Researcher: Which surface does the binder cover? The target is an HPt domain-containing protein from Bacteroidota, possibly just one domain of it.

Target sequence: MEQPNLNYIKELSGGDAGFEKKLIGVVQTELPQEIAEYEGNMNDSAFAKAAENVHKIKHKLGIVGLEKGYELAIAYEDELKEGKSTLKEEFDSILTAVIHFIKDL

Starting nanobody: QVQLVESGGGLVQAGGSLRLSCAASGSIEDMFDMGWYRQAPGKQRELVATILNDGLKLYADSVKGRFTISRDNAKNTVYLQMNSLKPEDTAVYYCRHPDPGPRSGKQYWGQGTQVTVSS

Co-folded model of the target and the binder:
């Protein structure tokens, strides 16, 4: 099973620890807010707005090294634009794992 | 698949300026992170500057205040404006789009563009 990790962040940072800390901080600050907005829109059945939220969240999934999670988010964003939510449970499961991962970084 | 072409390098005297361009083409997603890296002879490749999908810009300490990274989304082009150049900035400069997530086996660097700063 794919797990969140720091491989992308380390690759982008090229070994610069200061850059790593800044990028981790951005994810820790922005991702919970983006998830809360996503959850609100899903609770309101505002799927087009939720797709916009998933678009932003998708980038954060890539940053925390989830290659398969990123691909899932692409498909989920597209189906939400069509009014479908068949991938919701799997996507939300990924969000739970990522929030756990970034909490103590 | 994304193709990246660097340009704008050359020979310049110390104190001078150059602007590097990195044109991206191919299957470009709406949002992706881009970076400039450099490698001097006999040294390891190092990060120079990066611009994230959301517009956040990060710089190596050695170039802060002298180099500026920017992006023109309409042209899918990333720029590196290099001012107050020093001989120690002499290197081959590469642009790169790091792929999201871990990627086995595919670290690809093109030919790059040579920057030579004479004293």
């Amino acid at each position: 099973m794919e797990q969140p990790n720091l491989n992308y962040i380390k690759e982008l940072s090229g070994g610069d620890a200061g850059f790593e800390k800044k990028l981790i901080g951005v994810v820790q600050t922005e991702l919970p807010q983006e998830i809360a907005e996503y959850e609100g829109n899903m609770n309101d059945s505002a799927f087009a707005k939720a797709a916009e939220n998933v678009h932003k969240i998708k980038h954060k999934l890539g940053i925390v090294g989830l290659e398969k999670g990123y691909e899932l988010a692409i498909a989920y964003e597209d189906e939400l634009k069509e009014g479908k939510s068949t991938l919701k449970e799997e996507f939300d499961s990924i969000l739970t794992a990522v929030i756990h991962f970034i909490k103590d970084l | 698949q994304v193709q990246l072409v660097e340009s704008g390098g050359g020979l310049v005297q110390a104190g001078g300026s150059l602007r590097l361009s990195c044109a991206a083409s191919g299957s470009i997603e709406d949002m992706f992170d881009m970076g400039w890296y450099r490698q001097a002879p006999g040294k390891q490749r190092e990060l120079v500057a990066t611009i994230l999908n959301d517009g956040l810009k990060l710089y190596a300490d050695s170039v802060k205040g002298r180099f500026t990274i920017s992006r023109d989304n309409a042209k899918n082009t990333v720029y590196l404006q290099m001012n107050s150049l020093k001989p120690e900035d002499t290197a081959v400069y590469y642009c790169r789009h790091p792929d999201p997530g871990p990627r086995s086996g595919k670290q690809y660097w093109g030919q790059g563009t040579q920057v030579t700063v004479s004293s």

Modeller: A mostly helical face, where target Tyr8, Leu12, Phe19 and His59 offer packing surface among charged residues such as Glu11, Lys22 and Glu67. Numbering is sequential along each chain, rather than by an antibody scheme. Every structure and binding verdict here is computed, not measured.

Researcher: Do leucine 56 to threonine, aspartate 99 to glutamate and glutamine 107 to serine strengthen the nanobody's predicted hold?

Modeller: No, it stays roughly level. In CDR2, Thr56 only grazes target Val26, which leucine rested against. In CDR3, Glu99 finds no lasting partner and Ser107 loses the hydrogen bond to target Glu11. A new salt bridge from binder Asp30 to target Lys58 may compensate. The starting design remains the running best.

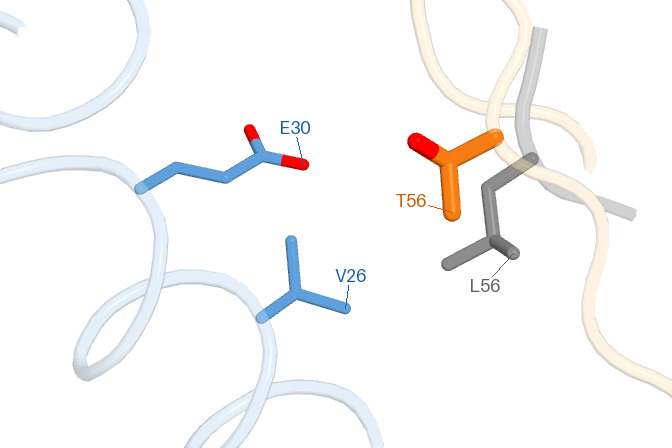
Leucine 56 to threonine near target Val26 and Glu30, with the old side chain gray, the new orange and target residues blue. Dashes in these pictures mark polar contacts in a single prediction; only those that persist from model to model count as bonds in the text.

Researcher: I need at least the running best's predicted binding. Does arginine 103 to glycine clear that bar?

Modeller: Yes, it matches it, though a tie isn't carried forward. CDR3 loses its salt bridge to target Glu67, which seems dispensable in this design.

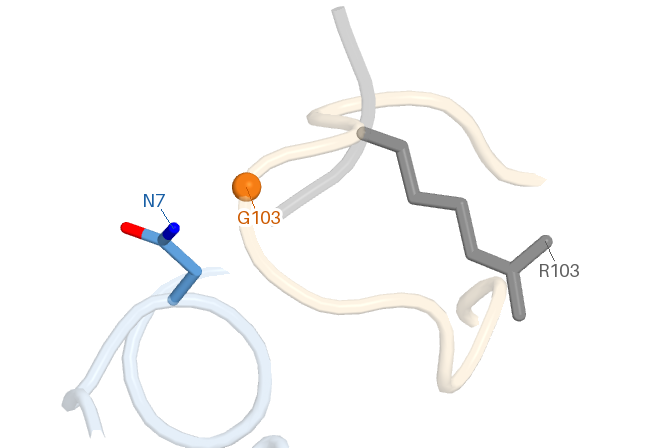
Arginine 103 to glycine near target Asn7, with the old binder overlaid on the new pose.

Researcher: Stronger or weaker with aspartate 30 to lysine and threonine 50 to lysine?

Modeller: Far weaker in prediction, with no reliable pose. CDR1's Asp30 had no stable contact, while CDR2's Thr50 lay against target Phe19. A long, charged side chain may fit poorly there, but either mutation could be responsible.

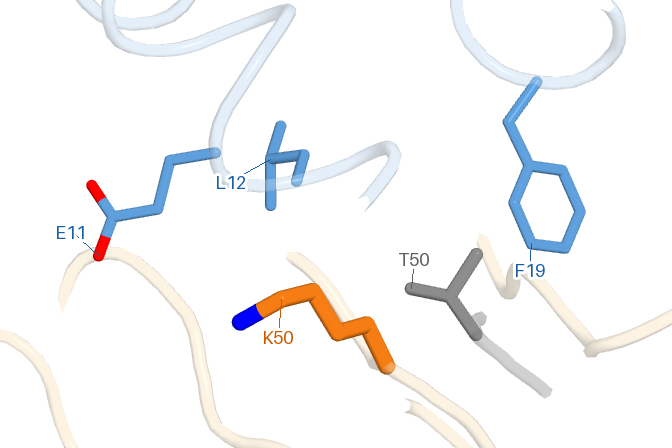
Threonine 50 to lysine near target Glu11, Leu12 and Phe19.

Researcher: What comes of aspartate 33 to glutamine with proline 98 to threonine?

Modeller: No meaningful predicted shift. CDR1's residue 33 trades hydrogen bonds to target Tyr8 and His59 for contact with Leu12, and CDR3's residue 98 loosens against Tyr8 and Leu12. Binder Phe32 now meets Tyr8 and His59, perhaps making up the difference.

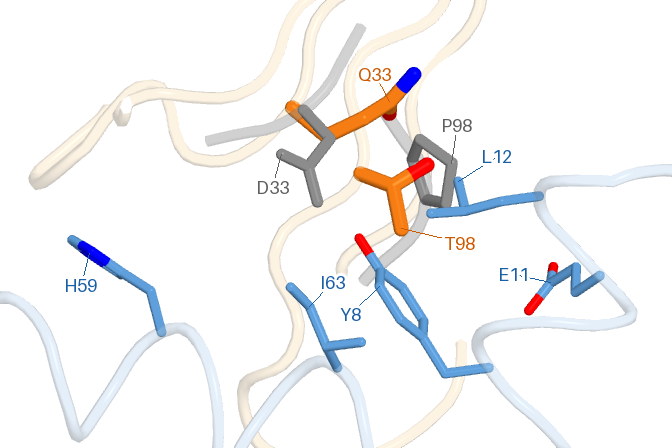
Aspartate 33 to glutamine and proline 98 to threonine near target Tyr8, Leu12 and His59.

Researcher: Do leucine 58 to proline and glutamine 107 to arginine tighten the hold?

Modeller: No, predicted binding weakens and the placement becomes uncertain. CDR2's Leu58 covered target Phe19 and Lys22, and Gln107 bonded to Glu11. Proline may distort the backbone, though its effect isn't isolated.

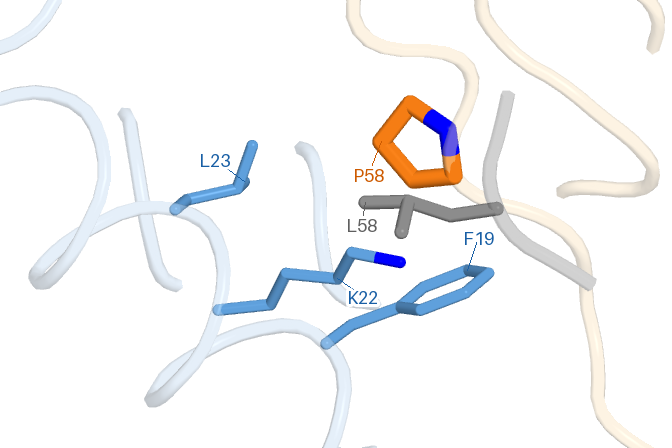
Leucine 58 to proline near target Phe19, Lys22 and Leu23.

Researcher: Does methionine 31 to glutamine with glutamine 107 to serine keep up with the running best?

Modeller: Yes, it is predicted to match it. CDR1's Met31 only brushed target Tyr70, whereas glutamine hydrogen-bonds to His55. Ser107 again gives up the bond to target Glu11, so gain and loss may cancel.

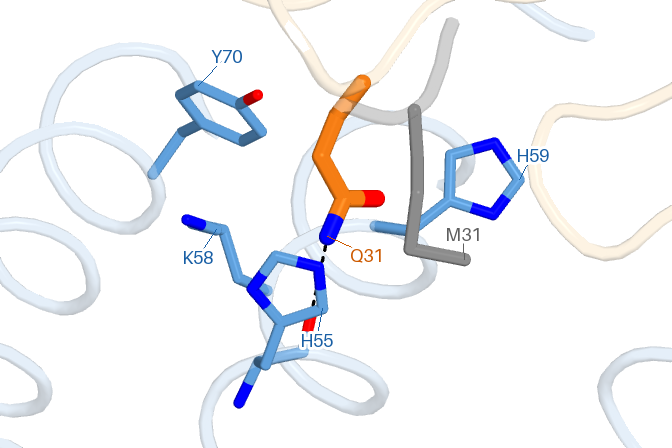
Methionine 31 to glutamine near target His55, Lys58, His59 and Tyr70.

Researcher: Pick the word for proline 98 to isoleucine: stronger or weaker?

Modeller: Stronger, by prediction, making this the running best. Both residues touch target Tyr8 and Leu12, while binder Pro102 newly reaches target Glu71. Replacing the rigid ring with a branched hydrophobic side chain may let CDR3 settle better.

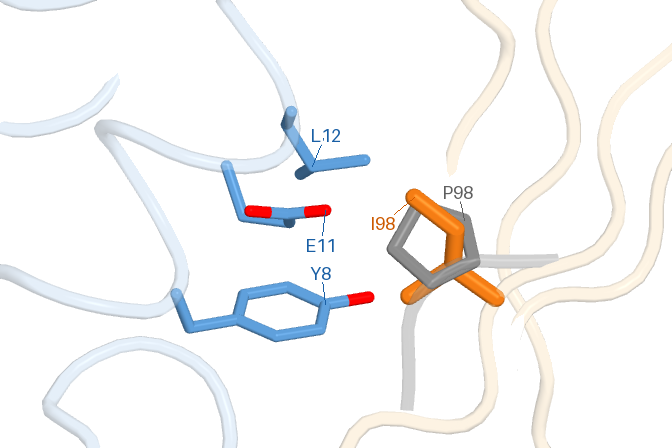
Proline 98 to isoleucine near target Tyr8, Glu11 and Leu12.

Researcher: What's the outcome of leucine 52 to proline?

Modeller: A large predicted reduction, with no dependable pose. Leu52 sat against target His59. Proline shortens that reach and removes a backbone hydrogen-bond donor, possibly deforming CDR2.

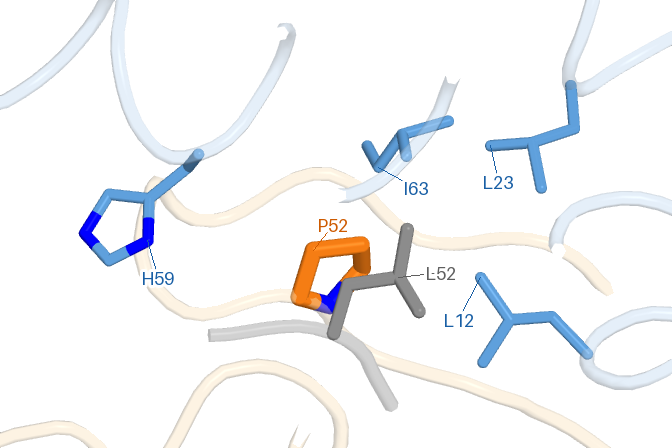
Leucine 52 to proline near target Leu12, Leu23, His59 and Ile63.

Researcher: Does aspartate 33 to serine strengthen binding?

Modeller: No, it is predicted to weaken. The hydrogen bonds to target Tyr8 and His59 vanish, and serine hardly reaches Leu12, though binder Phe32 and Asn53 find new contacts. The earlier glutamine variant lost those bonds without penalty, perhaps helped by its longer side chain or its accompanying mutation.

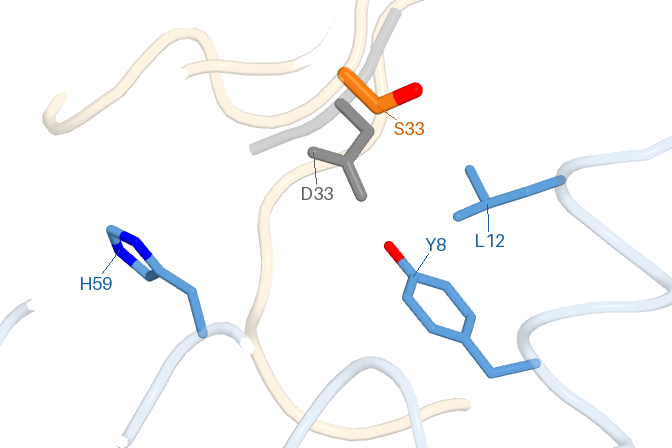
Aspartate 33 to serine near target Tyr8, Leu12 and His59.

Researcher: Does isoleucine 98 to asparagine with glycine 101 to lysine clear the bar?

Modeller: Yes, it ties in prediction. Asn98 still meets target Tyr8 and Leu12, and Lys101 leans on Tyr70, which glycine merely skimmed. Position 98 evidently can be polar in this pairing, but isoleucine stays.

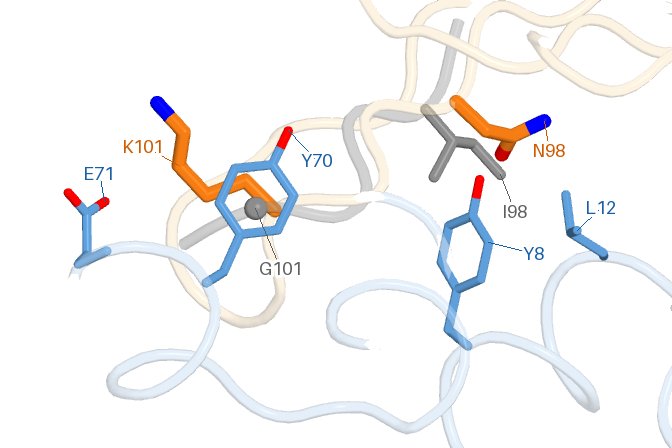
Isoleucine 98 to asparagine and glycine 101 to lysine near target Tyr8, Leu12 and Tyr70.

Researcher: Stronger or weaker with aspartate 54 to arginine and arginine 96 to leucine?

Modeller: Much weaker, the prediction says, with no trustworthy pose. Arginine could relieve the repulsion between CDR2's Asp54 and target Glu30. However, leucine cannot make the salt bridge and backbone hydrogen bond that CDR3's Arg96 formed with target Glu11. That loss is the likelier cause, though it isn't tested alone.

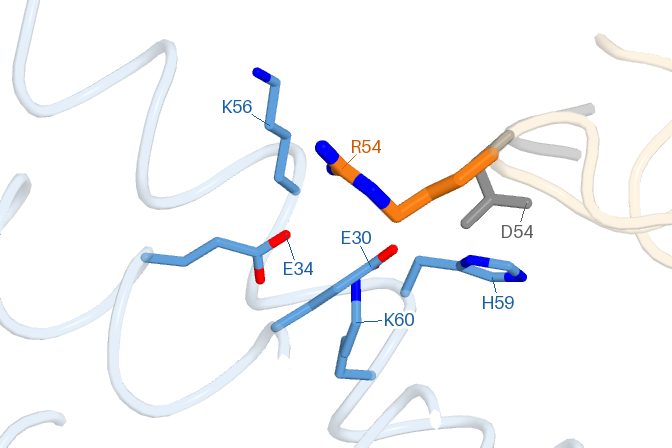
Aspartate 54 to arginine near target Glu30, Glu34 and Lys60, with the variant overlaid on the earlier pose.

Researcher: What does methionine 31 to isoleucine do?

Modeller: It improves predicted binding and becomes the running best. Met31 by now touches target His55, Lys58, His59 and Tyr70, and isoleucine keeps all but Tyr70. The contacts don't explain the gain, though a less flexible side chain may be easier to fix in place.

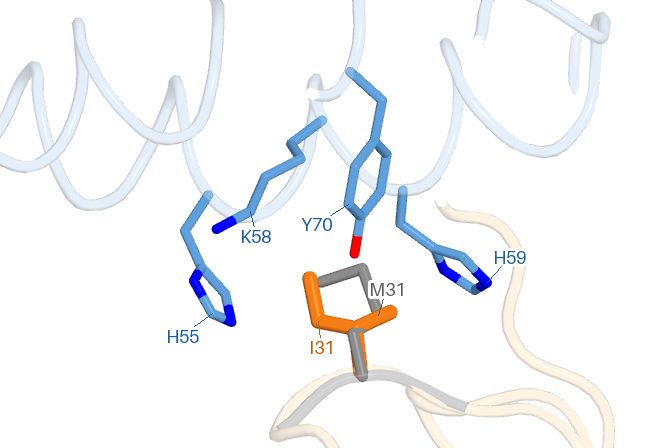
Methionine 31 to isoleucine near target His55, Lys58, His59 and Tyr70.

Researcher: Do aspartate 99 to glutamate, proline 102 to lysine and glycine 105 to isoleucine strengthen the hold?

Modeller: Yes, predicted binding strengthens, and all three CDR3 mutations carry forward. Ile105 reaches target Tyr8 and Glu11, where glycine had no lasting contact. Residue 99 still just grazes Tyr8, and residue 102 leaves Tyr70 and Glu71 to skim Glu67. Added packing and a positive charge near those glutamates may help, but the credit can't be divided.

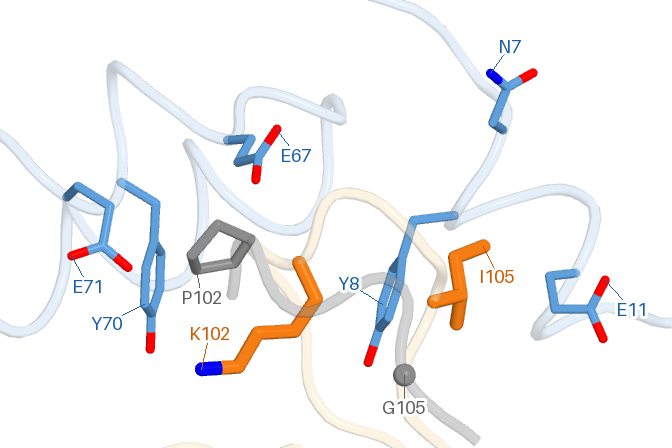
Proline 102 to lysine and glycine 105 to isoleucine near target Tyr8, Glu11, Glu67 and Glu71.

Researcher: Do leucine 52 to phenylalanine, tyrosine 59 to leucine and isoleucine 98 to leucine together reach the running best?

Modeller: No, the prediction falls far short. Phe52 presses into target Tyr8, Leu12, Leu23 and Ile63, where leucine made only light contact. Leu98 adds Glu11 and Leu12, and CDR2's residue 59 keeps its backbone bond to Lys22. Yet binder Ile31 loses target His55, Lys58 and His59, so the added bulk may push CDR1 away.

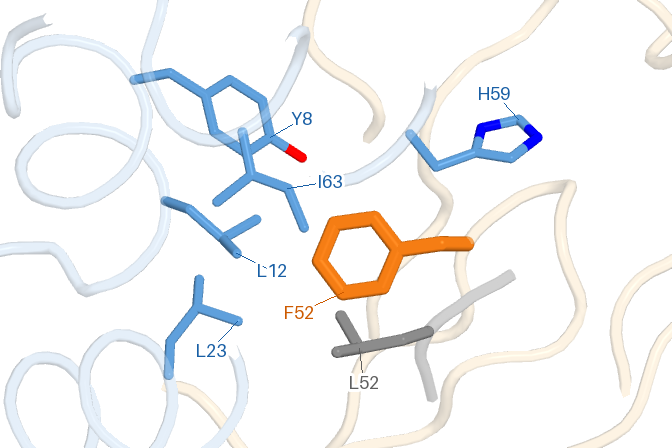
Leucine 52 to phenylalanine near target Tyr8, Leu12, Leu23 and Ile63.

Researcher: And arginine 103 to glycine in this design: stronger or weaker?

Modeller: Far weaker, as modelled. Arginine's packing against target Glu67 gives way to a backbone hydrogen bond, and binder Ile31 loses target His55. The same mutation was harmless earlier, so the altered CDR3, now without Pro102, may tolerate glycine's flexibility less well.

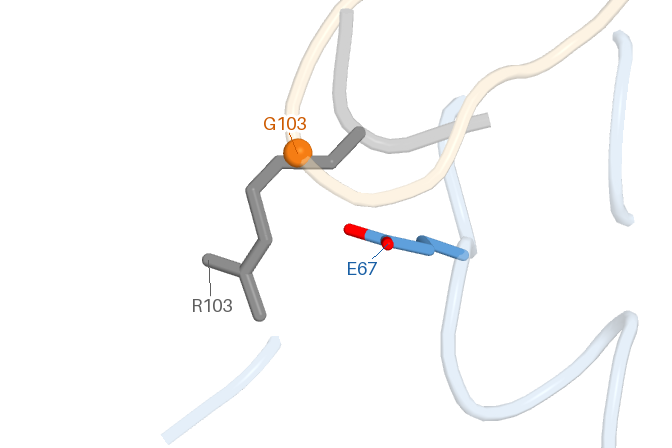
Arginine 103 to glycine beside target Glu67.

Researcher: What's the outcome of leucine 56 to threonine alone?

Modeller: No real predicted change. Both side chains contact target Val26, so a smaller one seems sufficient. Leucine stays.

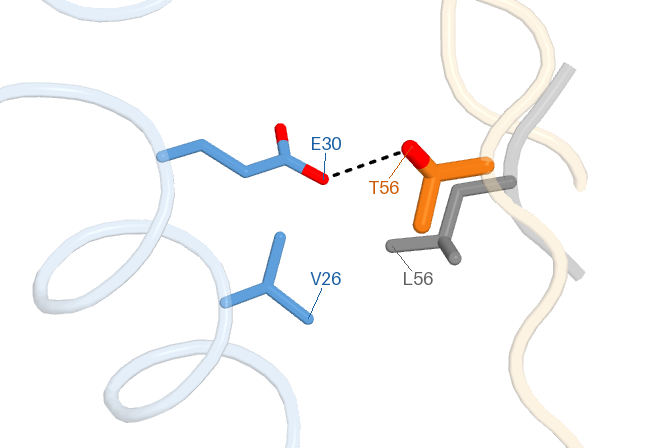
Leucine 56 to threonine near target Val26 and Glu30.

Researcher: Do tyrosine 59 to proline and isoleucine 105 to threonine strengthen binding?

Modeller: Yes, in prediction, and this becomes the running best. Residue 59 loses its backbone bond to target Lys22, and residue 105 leaves Tyr8 and Glu11. Binder Asp61 also loses its salt bridge to Lys22 and nears the like-charged target Asp16. Meanwhile, binder Glu99 gains a hydrogen bond to target Tyr70, and binder Leu58 meets Lys22. The interface may reseat favorably, but the contacts give no clear explanation.

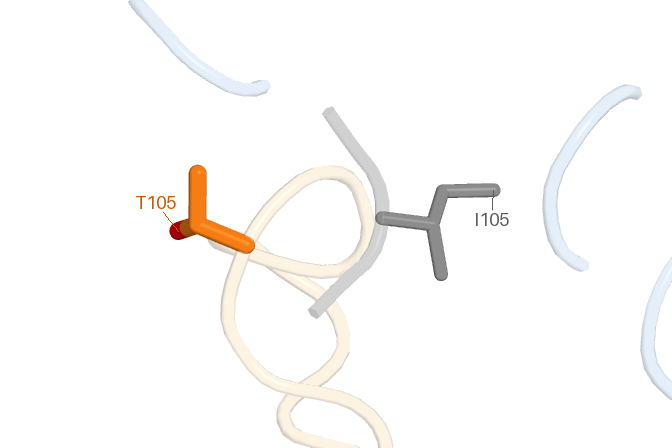
Isoleucine 105 to threonine, with the old binder overlaid on the new pose and no target residue close enough to draw.

Researcher: Does leucine 58 to tryptophan clear the bar?

Modeller: No, predicted binding falls short. Tryptophan keeps target Phe19 and Lys22, reaches Gly18 and hydrogen-bonds to Asp16, but gives up Leu23. Binder Leu47 also loses Phe19, suggesting that the large ring disturbs the neighboring fit.

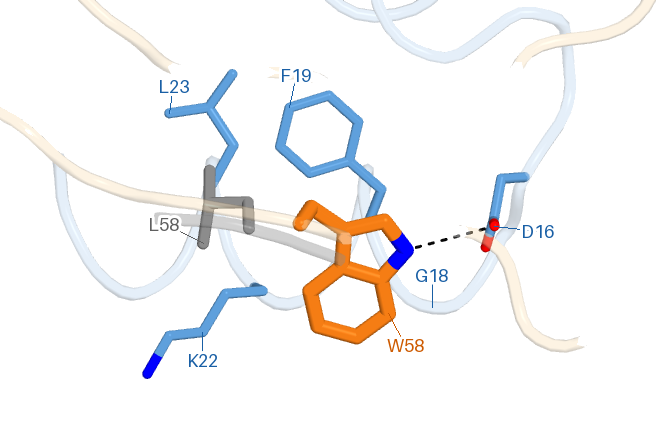
Leucine 58 to tryptophan near target Asp16, Gly18, Phe19, Lys22 and Leu23.

Researcher: Which design is best overall?

Modeller: The one with Ile31, Pro59, Ile98, Glu99, Lys102 and Thr105. It has a confidently modelled interface and far better predicted binding than the start.

Final sequence: QVQLVESGGGLVQAGGSLRLSCAASGSIEDIFDMGWYRQAPGKQRELVATILNDGLKLPADSVKGRFTISRDNAKNTVYLQMNSLKPEDTAVYYCRHIEPGKRSTKQYWGQGTQVTVSS

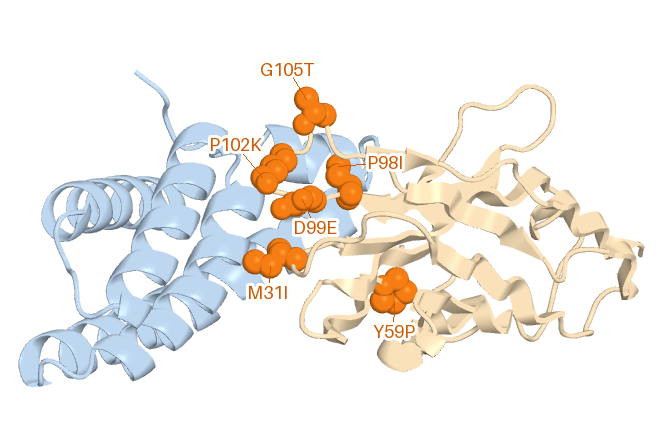
The final complex, with the target pale blue, the binder pale orange and changed side chains as orange spheres.

Researcher: What does this target want from a binder?

Modeller: The predictions favor moderately sized hydrophobic side chains: binder Ile31 against target His55, Lys58 and His59, Ile98 against Tyr8, and Leu47 and Leu58, alongside Thr50, around Phe19.

They also favor well-placed polar partners: binder Asp33 bonding to target Tyr8 and His59, Arg96 pairing with Glu11, and Arg103 kept beside Glu67. In the final model, binder Glu99 bonds to target Tyr70 and Lys102 forms a salt bridge with Glu71.

They disfavor proline at binder position 52, tryptophan at 58, serine at 33 and, in the altered CDR3, glycine at 103. Lysine at 50, phenylalanine at 52, proline at 58 and leucine at 96 are suspect, but appear only in combinations. Extra contacts at one position can cost those at another, so each mutation needs judging within the design that carries it.